# A nanobody against the helices of cell wall mannoprotein 1

An asparagine stands beside a patch of leucine, valine and isoleucine on the helices of cell wall mannoprotein 1, from Aspergillus subgen. Circumdati. What does such a part polar, part greasy site ask of a nanobody? All structures and binding effects here are predicted by computer, not measured in a laboratory.

Target: MLAKHVLAVLLSVGASAIPFDKRDASAVLADFNTLSTDLSALGSAISSFDGTLNGALGVQQKEGQVETALKQTVSDVKASTAFSAADSTSVTNAVTGLEPSIVNVLNDLVSKKSGFDSVGVTSIVVSDLNSLHDLTGQLSTELQSKVTSGDASTISDEAARLDAEYKKAIAAYS

Starting nanobody: QVQLQESGGGLVQPGGSLRLSCAASGTTEPMLLAGWYRQAPGKERELVASISEKDITEYAESVEGRFTISRDNVKNTLYLQMNSLKPEDTAMYYCRDYIRNSWGQGTQVTVSS

Modelled complex:
């Protein structure tokens, strides 16, 4: 039984047996695996973008998958209770491990700006950047409320670095 | 929730024309990045035509010069004008909104004598 058990369960809830093994650290870590895969796919689509409209459609599709994965992750973190020290470490390693992938996506979007402009999609890229910026910030905020205080500081420092990277990318498109 | 509904398909002779429409409902926001796909029996779904926010268009080689994609942002409708139809254009045709990752249900186009 895998996932298991968890069981349950929320709140002091005490209330009765709420079947909650669903929103625990293992669900959140699975979300980070999906997000890592989707960020890698997005990064590959941007890196191989050929300046054609059909290439831009492929990038937009992968960006949509990253947004979906981010929203799912935020939702599952919100639904989780505070993590144990061990789970806090695992979750913190997972989210900080995404930083290079996020930065690479942002840098590649900037370097490909002229190609995106030539196919008439730069306003869409700006909208995508704002959405990813907002979702990344929400994820960081929710995680900080569920991890240990030391891990919250680590995640807060990452959030500040990523905020600066998002702002830089958005400015390059304005 | 956004719903896409295609119409305008049907049976047509080779050399004929059809105009497909894809109306979006459940939103007032335009389909800024959109396309038409088709799927013939036993084949994979293929992108036929696409259009960007700035009306940049792109076509599959097999339909270039015969098909025209266009958009009416006021009616929130995507079009595919299909001229000089050939039997190999026979397929189920689908529209896609890339901003909302939505697909239509499809409309059948059959080209036969």
């Amino acid at each position: 039984m895998l996932a298991k058990h968890v069981l349950a369960v929320l709140l002091s809830v005490g209330a009765s047996a709420i079947p909650f093994d669903k929103r625990d650290a293992s669900a959140v870590l699975a979300d980070f695996n999906t997000l890592s895969t989707d960020l890698s796919a997005l990064g590959s689509a941007i890196s191989s973008f050929d300046g054609t409209l059909n290439g831009a459609l492929g990038v937009q599709q992968k960006e949509g998958q990253v947004e979906t994965a981010l929203k799912q992750t935020v939702s599952d973190v919100k639904a989780s209770t505070a993590f144990s020290a061990a789970d806090s470490t695992s979750v913190t390693n997972a989210v900080t491990g995404l930083e290079p992938s996020i930065v690479n996506v942002l840098n590649d979007l900037v370097s490909k700006k002229s190609g995106f402009d030539s196919v008439g999609v730069t306003s869409i890229v700006v909208s995508d950047l704002n959405s990813l910026h907002d979702l990344t910030g929400q994820l960081s905020t929710e995680l900080q409320s569920k991890v240990t205080s030391g891990d919250a500081s680590t995640i807060s420092d990452e959030a500040a670095r990523l905020d600066a990277e998002y702002k830089k990318a958005i400015a390059a498109y304005s | 929730q956004v719903q896409l509904q295609e119409s305008g398909g049907g049976l047509v002779q080779p050399g004929g024309s059809l105009r497909l429409s894809c109306a979006a409902s459940g939103t007032t926001e335009p389909m800024l990045l959109a396309g038409w796909y088709r799927q013939a029996p036993g084949k994979e779904r293929e992108l036929v035509a696409s259009i960007s926010e700035k009306d940049i268009t792109e076509y599959a080689e097999s339909v270039e010069g015969r098909f025209t994609i266009s958009r009416d942002n006021v009616k929130n409708t995507l079009y595919l004008q299909m001229n000089s139809l050939k039997p190999e254009d026979t397929a189920m045709y689908y529209c896609r909104d890339y901003i909302r990752n939505s697909w239509g249900q499809g409309t059948q186009v059959t080209v036969s004598s």

Numbering is sequential along each chain, not by an antibody scheme. Replacements are always in the nanobody, whose binding loops are CDR1, CDR2 and CDR3, and target residues are marked as such. Each round modifies, and is compared with, the best design so far.

## CDR2 and the aromatic in CDR3

What do I51H and E53G do in round 1? I51 grazes target L53, and E53 hydrogen-bonds to target S123.

Prediction: binding is greatly reduced. Glycine loses that bond, although K54 gains a salt bridge to target D117. The lost bond or a poorly accommodated histidine could be responsible.

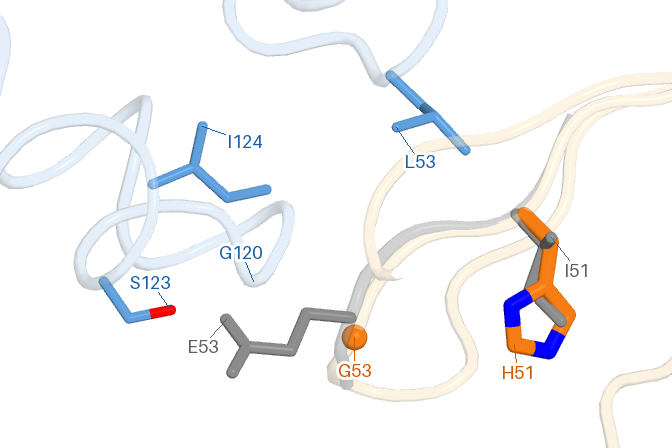
E53G and I51H near target L53, G120 and S123, with old side chains gray, new ones orange and target residues blue. The close-ups each come from a single predicted structure, whose polar contacts are dashed; a bond that most other predictions lack is treated as absent in the text.

Round 2 trims two side chains with I56V and Y98F. I56 rests on target V119 and Y98 on target L57. Does smaller help?

Prediction: binding improves, and both replacements are carried forward. The same contacts persist, so they do not explain the gain, though a ring without a hydroxyl may suit its leucine partner.

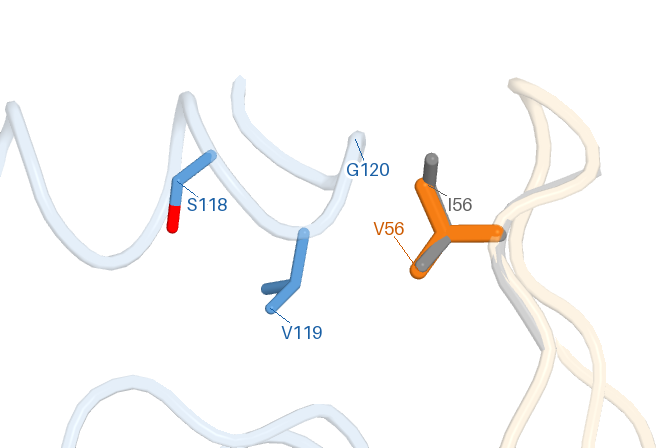
I56V beside target S118, V119 and G120.

What about S50W and E53W in round 3? S50 touches target L53 and hydrogen-bonds to target N54, while E53 bonds to target S123.

Prediction: the complex is strongly destabilized, with no reliable binding arrangement. Tryptophan probably overfills the serine's space, and both original bonds are at risk.

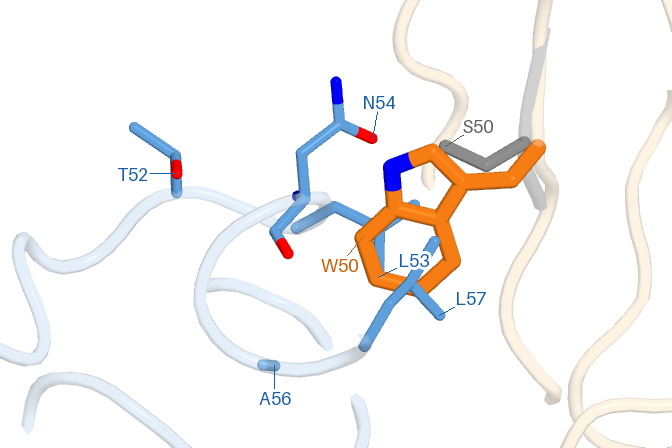
S50W, laid onto the earlier design's pose, with target L53, N54 and L57.

## CDR1 and the far end of CDR2

Round 4 brings L32R and A34M. L32 now only brushes target I124, and A34 has no lasting target contact. What do longer side chains do?

Prediction: the pair stabilizes the complex and is kept. R32 lies along target I124 and hydrogen-bonds to target S123 and S127, while R96 and F98 settle against target Q61. Arginine's greasy stem and polar tip plausibly suit this mixed surface, though M34, still out of contact, may help indirectly.

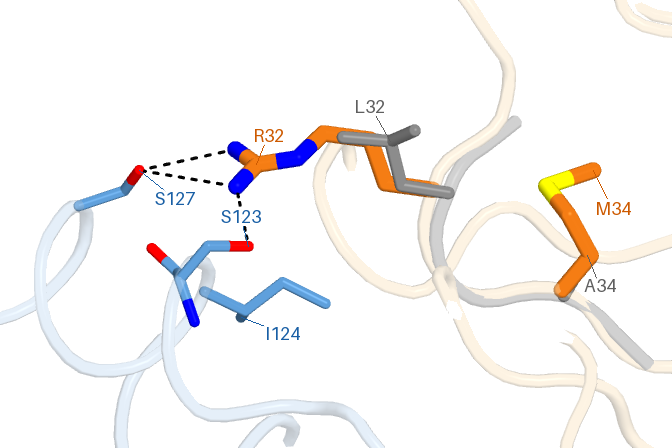
L32R and A34M with target S123, I124 and S127.

How do S52G and E58T fare in round 5? S52 touches target L53 and bonds to the backbone of target V119. E58 hydrogen-bonds to the backbone of target L53 and N54, and to the asparagine's side chain.

Prediction: binding falls sharply, and the nanobody cannot be placed with confidence. Glycine has no hydroxyl, and threonine probably lacks glutamate's reach.

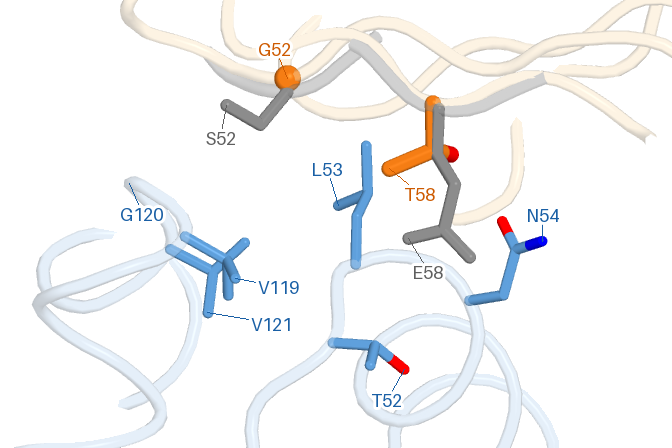
E58T and S52G, laid onto the earlier design's pose, near target L53, N54 and V119.

Round 6 tries R32N and E58G, changing the residues bonded to target S123 and S127 and to target L53 and N54. What follows?

Prediction: binding is reduced. N32 makes no stable contact, and G58 only skims its former partners. New contacts elsewhere apparently cannot make up for the missing hydrogen bonds.

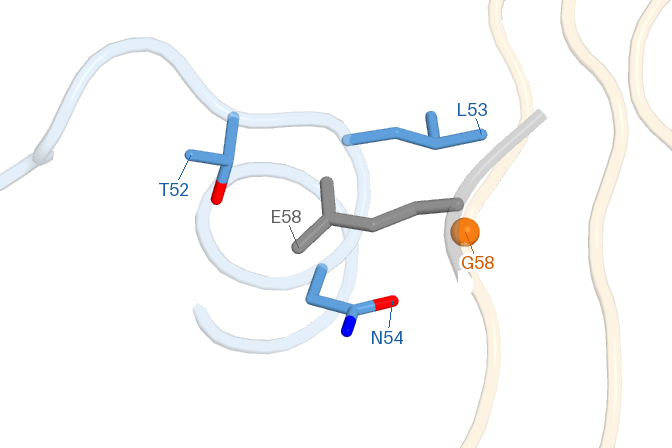
E58G beside target T52, L53 and N54.

## The surface facing target L53 and N54

Round 7 combines S50F, I51A and R96L. S50 bonds to target N54, I51 grazes target L53, and R96 leans on target Q61. Does a more hydrophobic face help?

Prediction: the complex is much less stable. F50 reaches target L53 and L57, but L96 loses contact, and R32 and E58 shed hydrogen bonds. The ring may push its neighbours out of register.

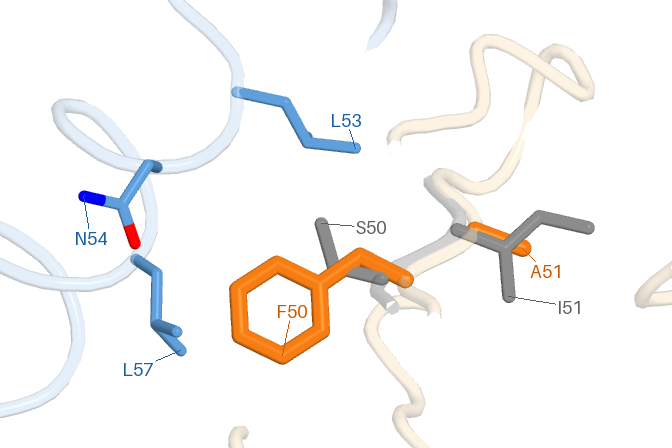
S50F and I51A with target L53, N54 and L57.

What happens in round 8, with L33F and S50G? L33 sits against target L57, Q60 and I124, and S50 against target L53 and N54.

Prediction: binding drops steeply. F33 adds target L53 and V121 but leaves target Q60. G50 cannot bond to target N54, and R32 loses target I124 and S127. The added hydrophobic contact seems a poor trade.

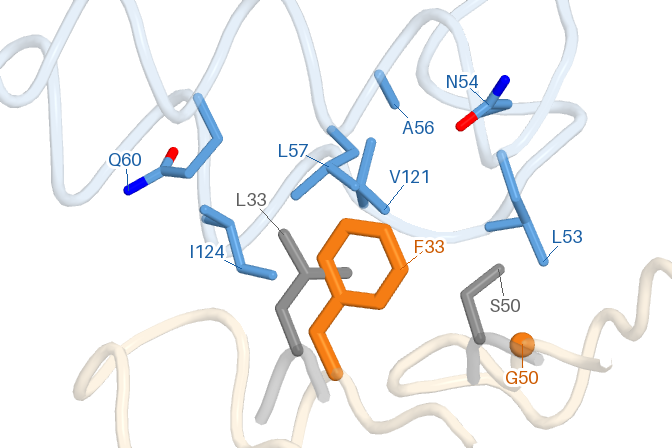
L33F and S50G among target L53, N54, L57, Q60, V121 and I124.

Round 9 pairs S50D with F98T. Can these polar residues stand in for the serine at target N54 and the ring on target L57 and Q61?

Prediction: they greatly destabilize the complex. Neither D50 nor E58 bonds to the side chain of target N54, and T98 keeps only target L57. Burying aspartate's charge against target L53 and L57 is probably costly.

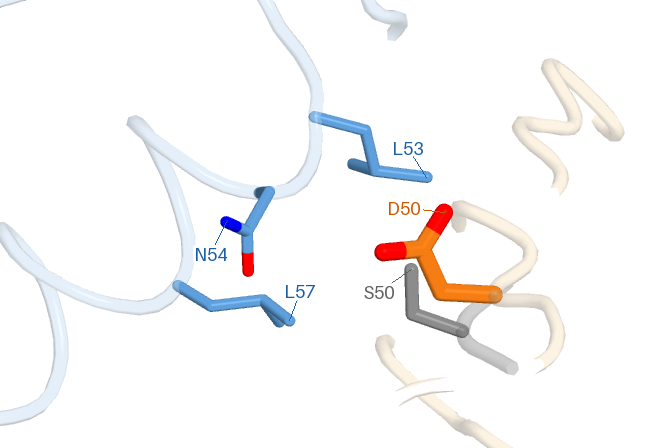
S50D with target L53, N54 and L57.

And S50H, S52K and F98I in round 10? Both serines touch target L53 and make hydrogen bonds, while F98 covers target L57 and Q61.

Prediction: binding is severely reduced, with no dependable model of the complex. Crowding at the serine positions is a likely cause, though the isoleucine may contribute.

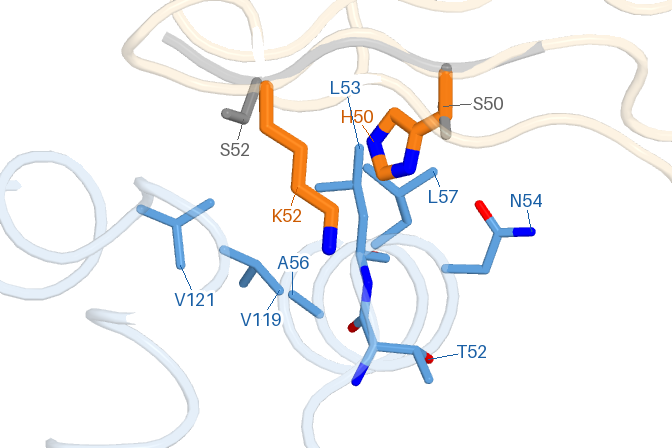
S52K and S50H, laid onto the earlier design's pose, near target L53, N54 and V119.

## Across the three loops

What do R32T, F98V and I99G do in round 11? R32 bonds to target S123 and S127, F98 covers target L57 and Q61, and I99 meets target Q60 and I124.

Prediction: binding is reduced. T32 keeps only target I124, V98 shifts from target Q61 to Q60, and G99 hardly reaches its partners. S50 also loses its bond. The shorter side chains probably leave the surface underfilled.

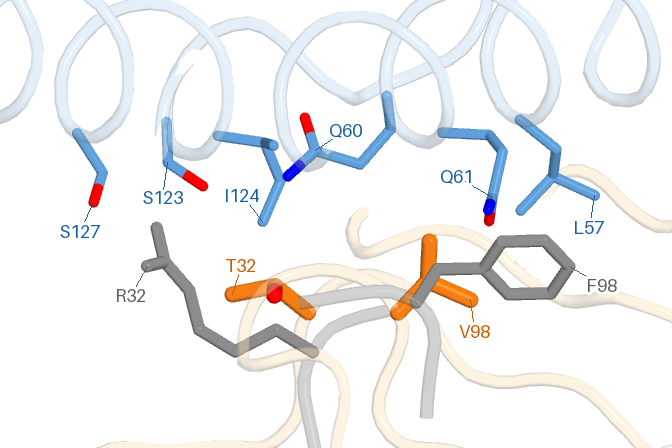
R32T and F98V with target L57, Q60, Q61, S123, I124 and S127.

Round 12 introduces R32Y, I51M and V56Y. R32 bonds to target S123 and S127, I51 grazes target L53, and V56 rests on target V119. Will tyrosines fit?

Prediction: the complex is heavily destabilized. M51 and Y56 retain the old contacts, but Y32 merely brushes target I124. Losing arginine's bonds is the most visible suspect.

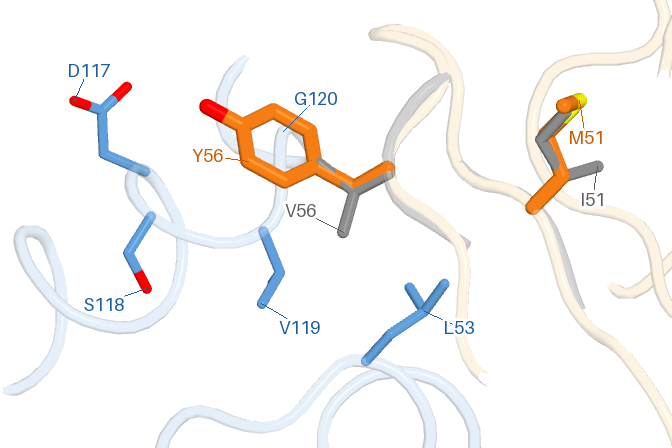
V56Y and I51M near target L53, V119 and G120.

What of T57F, E58T and F98A in round 13? T57 skims target L53, E58 bonds to target L53 and N54, and F98 covers target L57 and Q61.

Prediction: binding declines drastically, and no trustworthy arrangement emerges. This echoes the earlier E58T variant, suggesting that glutamate matters, though it is never changed alone.

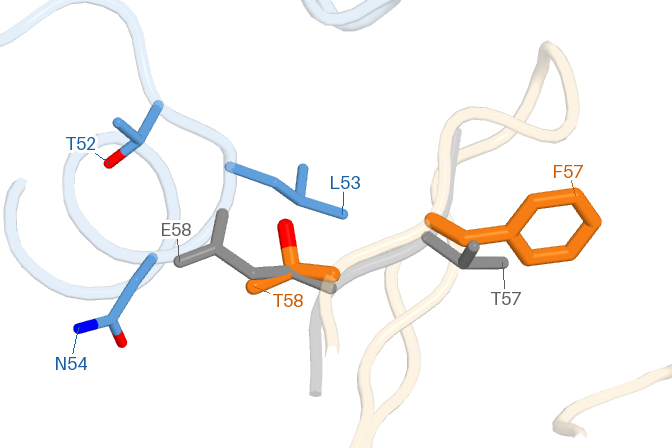
E58T and T57F with target T52, L53 and N54.

Round 14 makes I51L, K54G and I99M. I51 grazes target L53, K54 lies against target G120, and I99 meets target Q60 and I124. Which way does binding move?

Prediction: it improves, and all three replacements are carried forward. G54 forms a backbone-to-backbone hydrogen bond with target G120, while L51 and M99 keep the old contacts. Glycine's flexibility may let the loop approach more closely, but the credit cannot be separated.

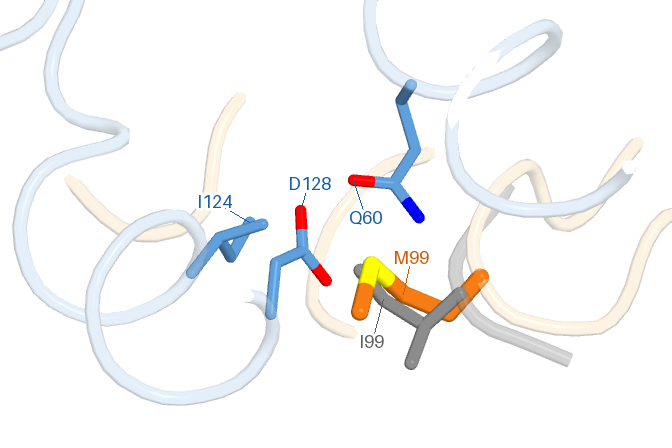
I99M with target Q60, I124 and D128.

## The patch around target L57 and I124

How do L33K, S50V and M99Y behave in round 15? L33 contacts target L57, Q60 and I124, M99 shares the latter two, and S50 bonds to target N54.

Prediction: the complex is strongly destabilized, and its geometry becomes uncertain. Lysine probably puts charge into a greasy patch, and valine lacks serine's hydroxyl.

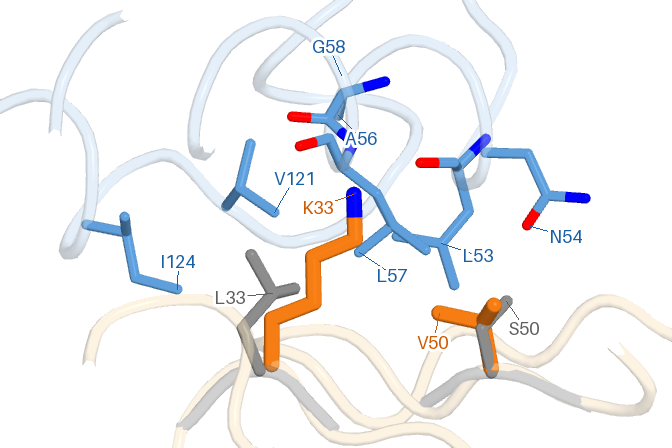
L33K and S50V, laid onto the earlier design's pose, near target L53, N54, L57 and I124.

Round 16 tests L33F, V56Q and F98P. L33 and F98 share target L57, and V56 rests on target V119. What is the effect?

Prediction: a large loss of binding, again without a credible placement. Proline may distort CDR3, phenylalanine may crowd position 33, and glutamine is a polar partner for valine.

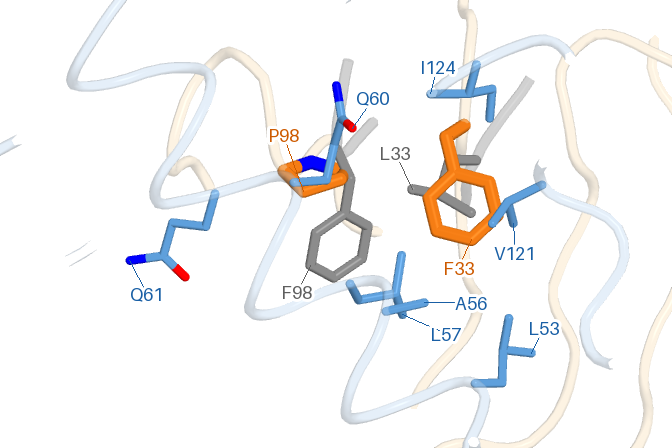
L33F and F98P, laid onto the earlier design's pose, with target L57, Q60, Q61 and I124.

What do R32L and M99A do in round 17? Both old residues touch target I124, with R32 also bonding to target S123 and S127, and M99 meeting target Q60.

Prediction: binding is greatly reduced. L32 keeps target I124 without the bonds, A99 makes only faint contact, and R96 loses a hydrogen bond to target Q61. New backbone bonds from E53 and F98 apparently do not compensate.

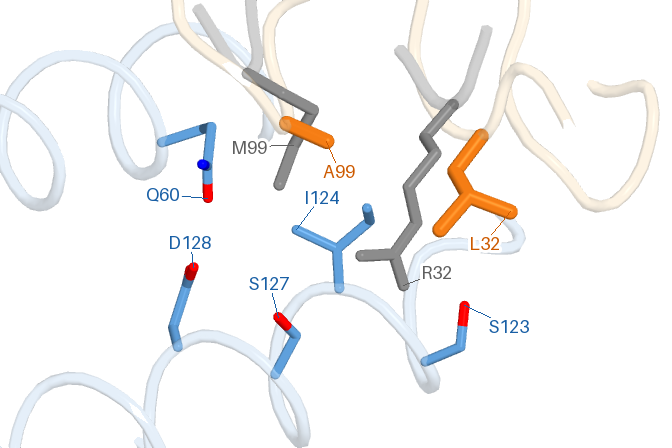
R32L and M99A with target Q60, S123, I124 and S127.

## The whole interface

The best design overall comes from round 14 and carries L32R, A34M, I51L, K54G, I56V, Y98F and I99M. Its predicted binding is far better than the starting nanobody's, and its interface is modelled with confidence.

Final nanobody: QVQLQESGGGLVQPGGSLRLSCAASGTTEPMRLMGWYRQAPGKERELVASLSEGDVTEYAESVEGRFTISRDNVKNTLYLQMNSLKPEDTAMYYCRDFMRNSWGQGTQVTVSS

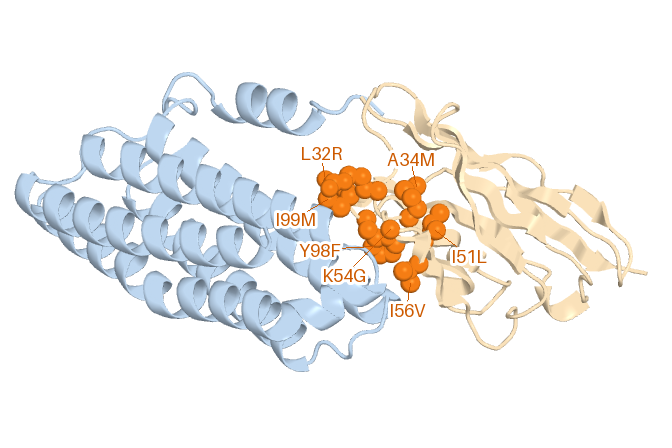
The final complex, with the target pale blue, the nanobody pale orange and side chains that differ from the start as orange spheres.

So what does this target want? Around target L53, N54 and V119, the predictions favor small hydroxyl side chains at nanobody positions 50 and 52, and glutamate at 58. At target S123 and S127 they favor arginine at 32, supported by E53, with R96 bonding to target Q61 and glycine at 54 meeting the backbone of target G120. Hydrophobic contact comes from L33, F98 and M99 over target L57 and I124, and from V56 on target V119.

The predictions argue against replacing S50, which accompanies a large loss every time, shortening E58 or R32, putting bulk or charge at 33, and giving up the ring at 98. Because replacements always come in groups, each preference is an inference.